# Minibinder variants against prefoldin subunit 2

The target is prefoldin subunit 2 from saccharomyceta: MSQQITQRKQQELQLQYTNYKNGLQQIAQKIGDVEQEAEEHKLVLETLEPLSGDRKCFRMINGVLVERTVKDVVPALKTNSEGLKKVLEDLVKQYNSKQQEMEKWKKKNNIQVVQQ

The starting minibinder is: MSLPERLLELLRAYPASAHEAILERLREAARRHGGDSEFILVPPDGDEPPAAMFRGSRRFRRELRRALEELARQ

Every structure and outcome here reflects how a prediction model sees the interface, and none comes from a laboratory measurement.

## 1. D45E, R55T, R58L

Binder D45 grazes target R55, the binder's own R55 lies against target E37, and binder R58 touches target Q29 and pairs with D33. The mutant scores below the start, which remains the baseline. It cannot be placed with confidence, but removing arginines that face acidic residues is a plausible cost.

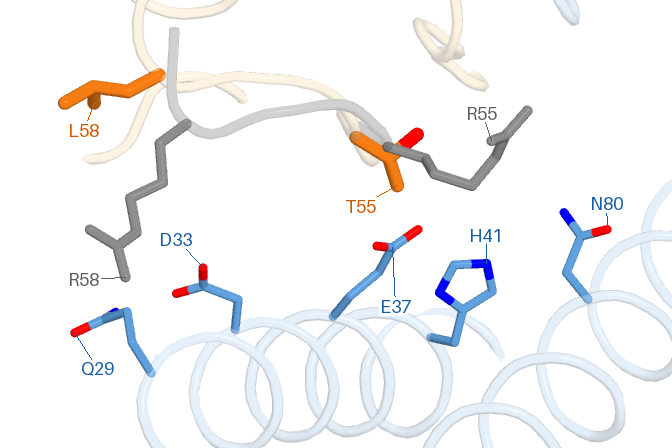
R55T and R58L near target Q29, D33, E37, H41 and N80, with old side chains gray, new ones orange and target residues blue. The close-ups each come from a single predicted structure, whose polar contacts are dashed; the text goes by what most predictions agree on, which may be fewer bonds.

## 2. R61K, L64I

In the binder's third helix, R61 forms a salt bridge with target E40, while L64 makes no lasting contact. These edits are predicted to improve binding, and both enter the baseline. Lysine keeps the bridge and isoleucine stays off the target, so the contacts do not explain the gain.

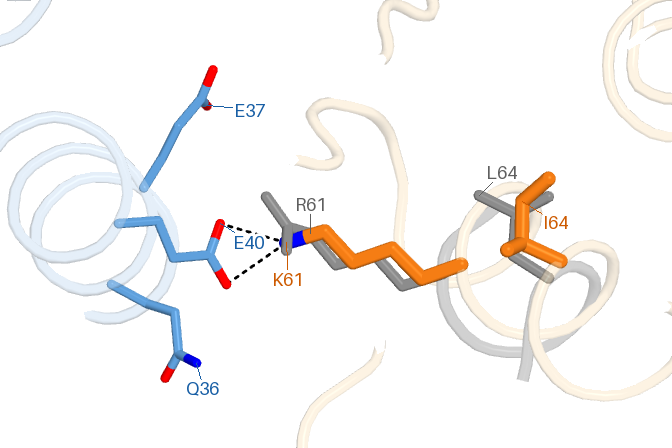
R61K and L64I with target Q36, E37 and E40.

## 3. D36Y, R58K

Binder D36 sits in a loop brushing target N62, and binder R58 bridges to target D33. The mutant scores about level with the baseline and is not kept. Tyrosine only skims target I61 and N62, and lysine retains just a faint contact with D33. That salt bridge may be dispensable, unless the tyrosine offsets its loss.

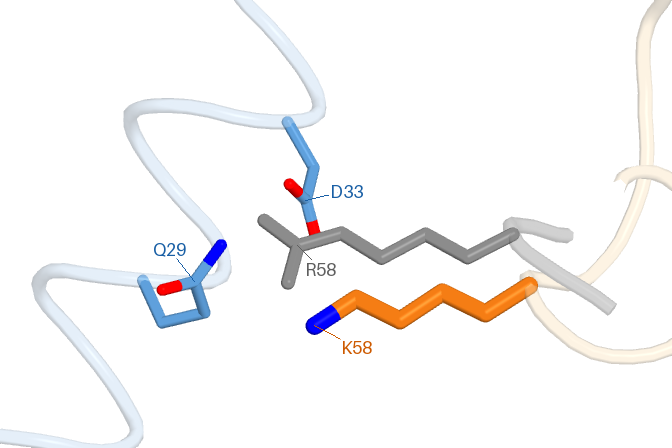
R58K beside target Q29 and D33.

## 4. L23T, D45A, F60L

Binder L23, in the second helix, rests on target F58. Binder D45 lies against target R55, and binder F60 lightly touches target M60. This is a far poorer predicted binder, so the baseline stands. No reliable pose emerges. Putting a small polar threonine against an aromatic ring could cost hydrophobic packing, though the other edits may contribute.

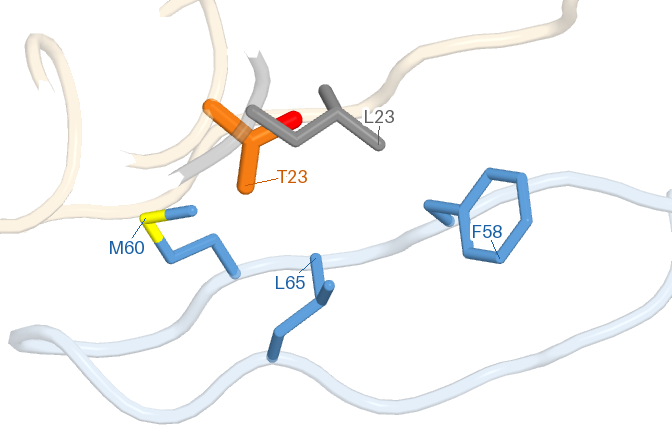
L23T with target F58, M60 and L65.

## 5. G35K, D36H, F39L

Binder G35 and D36 both graze target N62. F39, on the binder's first strand, meets target M60 through side-chain packing and a backbone hydrogen bond. The mutant scores above the baseline and replaces it.

Leucine preserves both interactions with M60, H36 gains a backbone hydrogen bond to target N62, and K35 remains peripheral. Binder L23 and L41 pick up packing on target L65 and F58, respectively, while binder K61 loses its bridge to target E40. The added bond and packing may account for the gain, but no single edit can be credited.

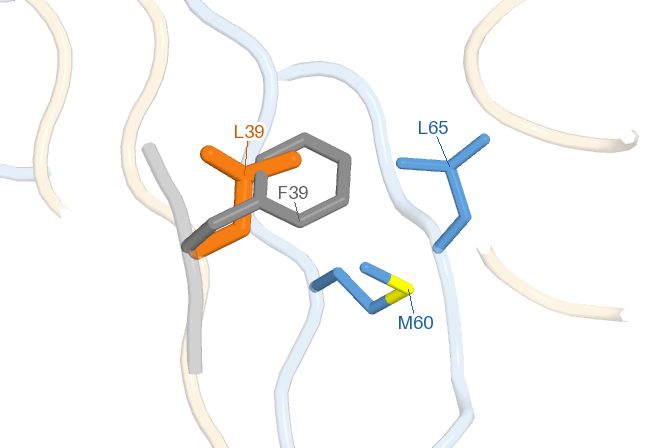
F39L beside target M60 and L65.

## 6. L41W, P49W

Binder L41 pairs its backbone with target F58 and packs against it. Binder P49 touches target L51 and makes a backbone hydrogen bond to target R55. The tryptophans are predicted to impair binding severely and are dropped. W41 keeps the F58 interactions, but W49 holds no steady contact, and binder R27 leaves target G63. Losing a proline that shapes the loop is a likely cause, although bulk at 41 may also matter.

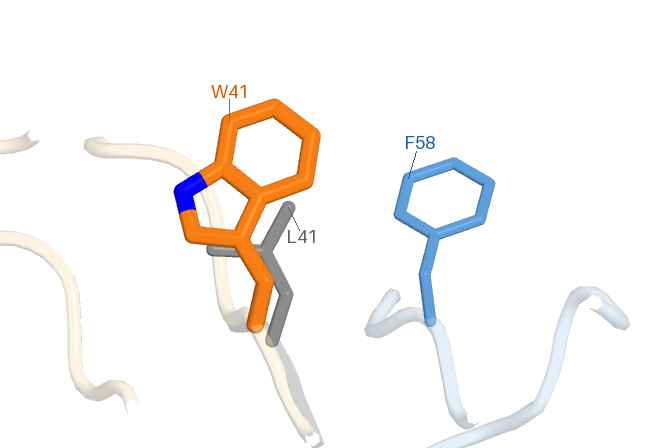
L41W against target F58.

## 7. E24Q, E38K, A52L

Binder E38, on the first strand, forms a salt bridge with target R59 and a hydrogen bond with N80. Binder E24 and A52 just reach target L65 and V44, respectively. The result is a poorer predicted binder, and the baseline is unchanged.

Lysine abandons both partners for target E37, Q24 makes no steady contact, and L52 stays marginal. Contacts along the binder's second helix also rearrange. Reversing the charge beside target R59 seems the likeliest problem.

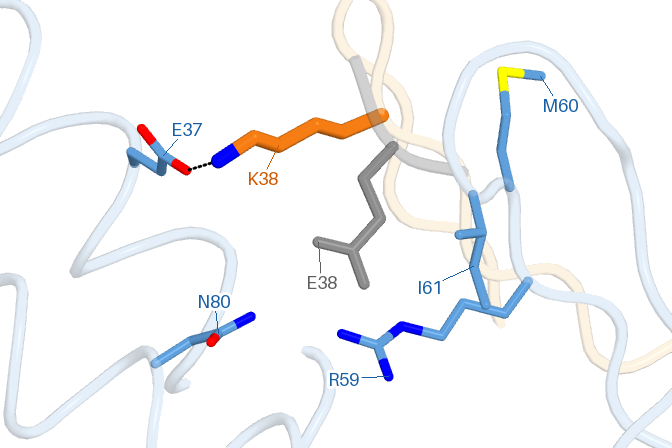
E38K among target E37, R59, M60, I61 and N80.

## 8. K35G, L39F, L41V

Binder K35 brushes target N62, while binder L39 and L41 pack and pair backbones with target M60 and F58. The edits at 35 and 39 restore the starting residues. This mutant is a better predicted binder and becomes the baseline.

F39 reaches target L65 as well as M60, V41 keeps the backbone bond without the packing, and G35 sits free. Binder P4, E38 and P49 gain contacts with target E40, I61 and T47, respectively, though binder R55 loses a bridge to target E37. The ring may cover the hydrophobic patch better, but swaps in both directions at 39 have accompanied gains, so its share is uncertain.

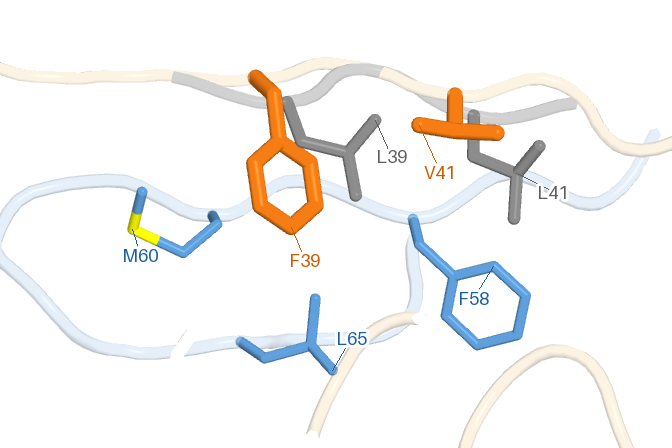
L39F and L41V with target F58, M60 and L65.

## 9. F39H, F54Y

Binder F39 covers target M60 and L65, and F54, on the second strand, makes a backbone hydrogen bond to target E40. The mutant scores far below the baseline and is set aside, with no trustworthy pose to inspect. Both edits add polarity to a ring, which could disfavor the greasy patch facing 39 or disturb the binder's own packing around 54.

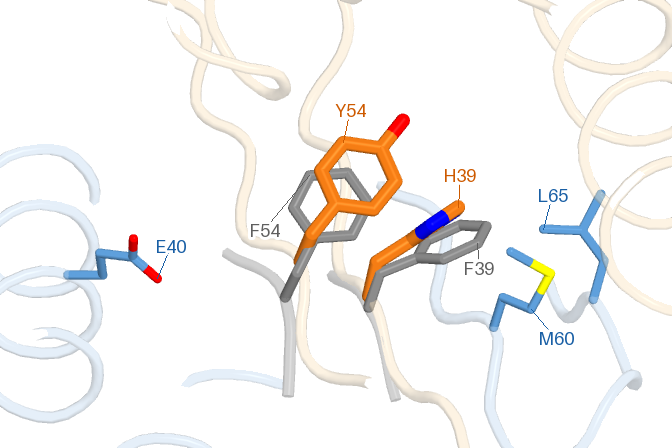
F39H and F54Y with target E40, M60 and L65.

## 10. S37L, V42F, P43F

Binder S37 skims target M60, I61 and N62. Binder V42 nestles among target L48, R55 and C57, while P43 rests on target F58 and bonds through its backbone to target R55. Together the edits are predicted to impair binding greatly, and none is kept. The complex is too uncertain to read, but phenylalanine may overfill the valine's site, and losing proline may loosen the adjoining loop.

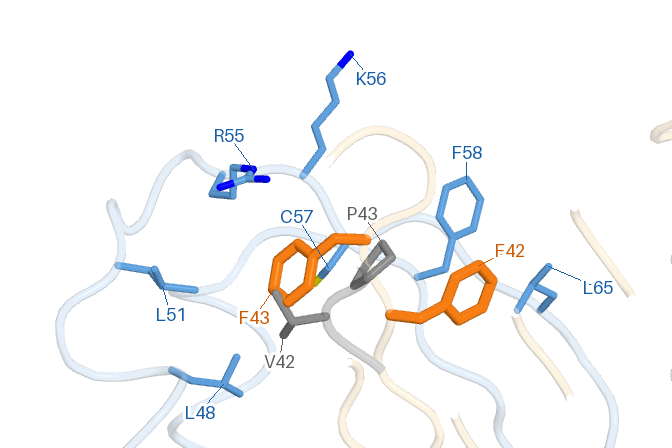
V42F and P43F near target L48, R55, C57 and F58.

## 11. I40W, V42W, P49W

Binder I40 fits against target R59, V73 and L77, and binder V42 against target L48, R55 and C57. Binder P49 contacts target T47, L51 and R55. A much poorer predicted binder results, leaving the baseline in place. Again there is no dependable pose. Positions 40 and 42 face the junction of the target's strand and helices, where indole rings probably lack room.

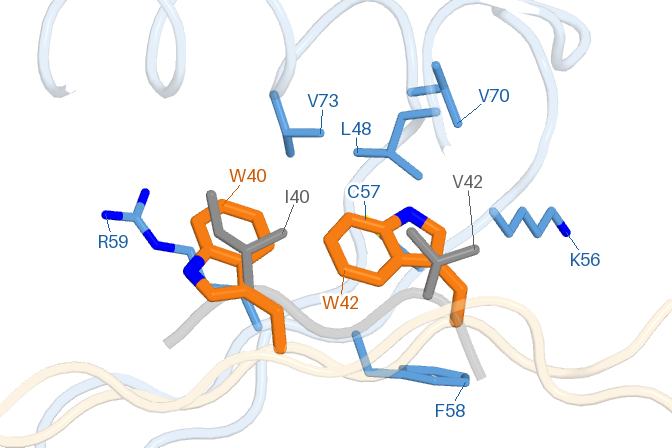
I40W and V42W among target L48, C57, R59, V70 and V73.

## 12. E20L, R27E

Binder E20 lies on target F58, close to the like charge of E67. Binder R27 contacts target M60 and G63, hydrogen bonding to the latter's backbone. Predicted binding is essentially unchanged, and the baseline stays.

Leucine keeps the F58 contact without the charge. E27 retains the packing, adds target L65 and bonds to its backbone, while binder R31 takes over the bond to G63. This face of the helix appears adaptable, though opposing effects could be cancelling.

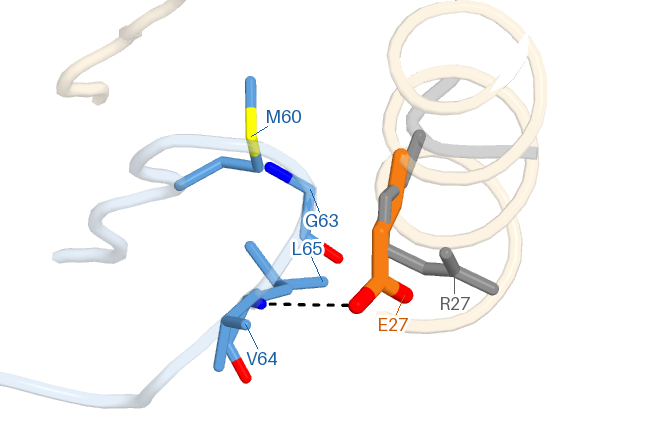
R27E beside target M60, G63, V64 and L65.

## 13. E20R, S37V, I40T

Binder E20 touches target F58, binder S37 grazes the target around I61, and binder I40 packs against target R59, V73 and L77. The mutant scores below the baseline and is not carried forward. R20 keeps F58 and adds a hydrogen bond to the backbone of target L65, and V37 remains marginal. T40 scarcely reaches the isoleucine's partners, suggesting that lost hydrophobic packing outweighs the new bond.

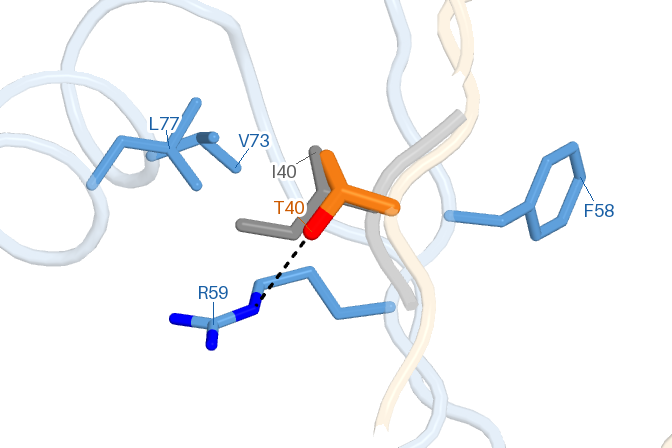
I40T with target F58, R59, V73 and L77.

## 14. E24R, E38D

Binder E24 brushes target L65, while binder E38 engages target R59, I61 and N80. This pair is predicted to impair binding and is discarded. R24 still only grazes L65. Aspartate keeps the salt bridge with R59 but loses I61 and N80, so reach probably matters here as well as charge.

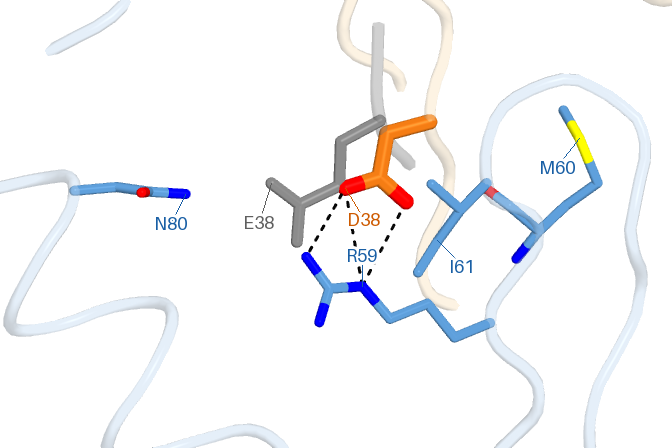
E38D near target R59, M60, I61 and N80.

## 15. E20F, F54Y, G56H

Binder E20 rests on target F58, the backbone of binder F54 bonds to target E40, and binder G56 just touches target E37. The mutant is a far poorer predicted binder, and the baseline holds.

F20 spans target F58 and L65, but Y54 loses the hydrogen bond and H56 has no steady contact. Binder P4, P49 and A51 also lose packing along the target helix. F54Y has now featured in two large drops, which makes it suspect, although replacing a loop glycine could also strain the backbone.

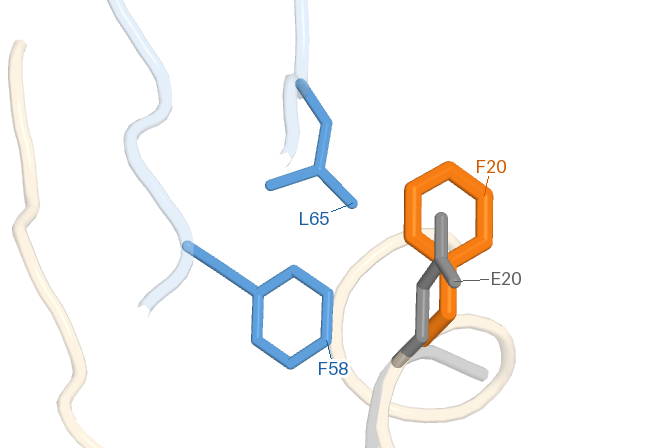
E20F beside target F58 and L65.

## 16. L23I, P43L, E48F

Binder L23 contacts target F58 and L65, binder P43 contacts target R55 and F58, and binder E48 forms a salt bridge with that same arginine. The mutant scores far below the baseline and is not kept. I23 and L43 retain their contacts, while F48 lies against target R55 without the bridge. Binder P49 also comes away from target T47 and L51, so a lost charge pair and a reshaped loop are plausible causes.

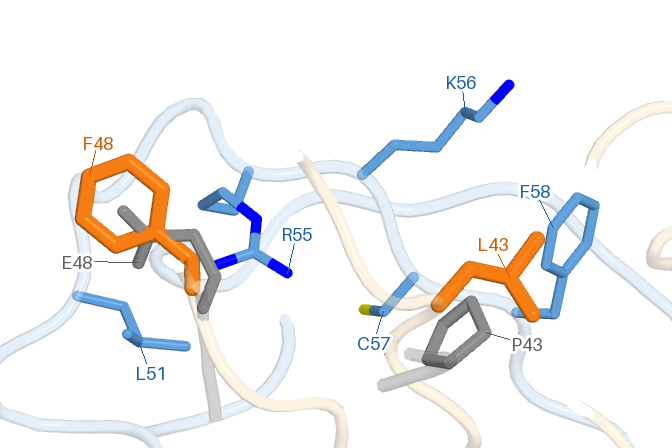
P43L and E48F with target L51, R55, K56, C57 and F58.

## The best design and what the target favors

Mutant 8 ranks highest in the series. It differs from the start by D36H, L41V, R61K and L64I, and is a far better predicted binder.

Its sequence is: MSLPERLLELLRAYPASAHEAILERLREAARRHGGHSEFIVVPPDGDEPPAAMFRGSRRFKREIRRALEELARQ

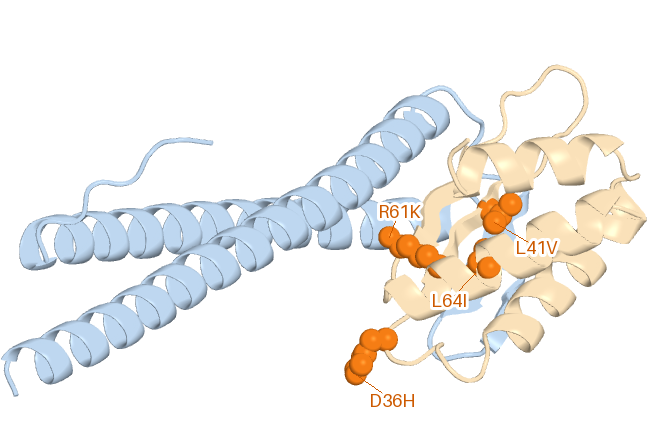
The final complex, with the target pale blue, the binder pale orange and side chains that differ from the start as orange spheres.

The predictions favor a binder strand that pairs its backbone with target M60 and F58 through positions 39 and 41. Side-chain preferences are inferences, since the edits come in groups. Binder position 38 suits glutamate, with the charge for target R59 and the length for N80. Position 39 suits a nonpolar residue, with phenylalanine covering target M60 and L65. Isoleucine at 40 and valine at 42 fit against the target's helices, and valine suffices at 41.

Around that strand, the favored designs keep binder L23 on target F58 and L65, and a loop in which P43, E48 and P49 hold target R55. Binder A51, M53 and F54 follow the target helix from E40 to T47, with basic residues at 55, 58 and 61 facing its acidic stretch. Binder positions 20 and 27 look more tolerant. The predictions argue against large aromatics at 40, 42 and 49, polar replacements at 23, 39, 40 and 54, a shorter or positive side chain at 38, and removal of the loop's prolines or glutamate.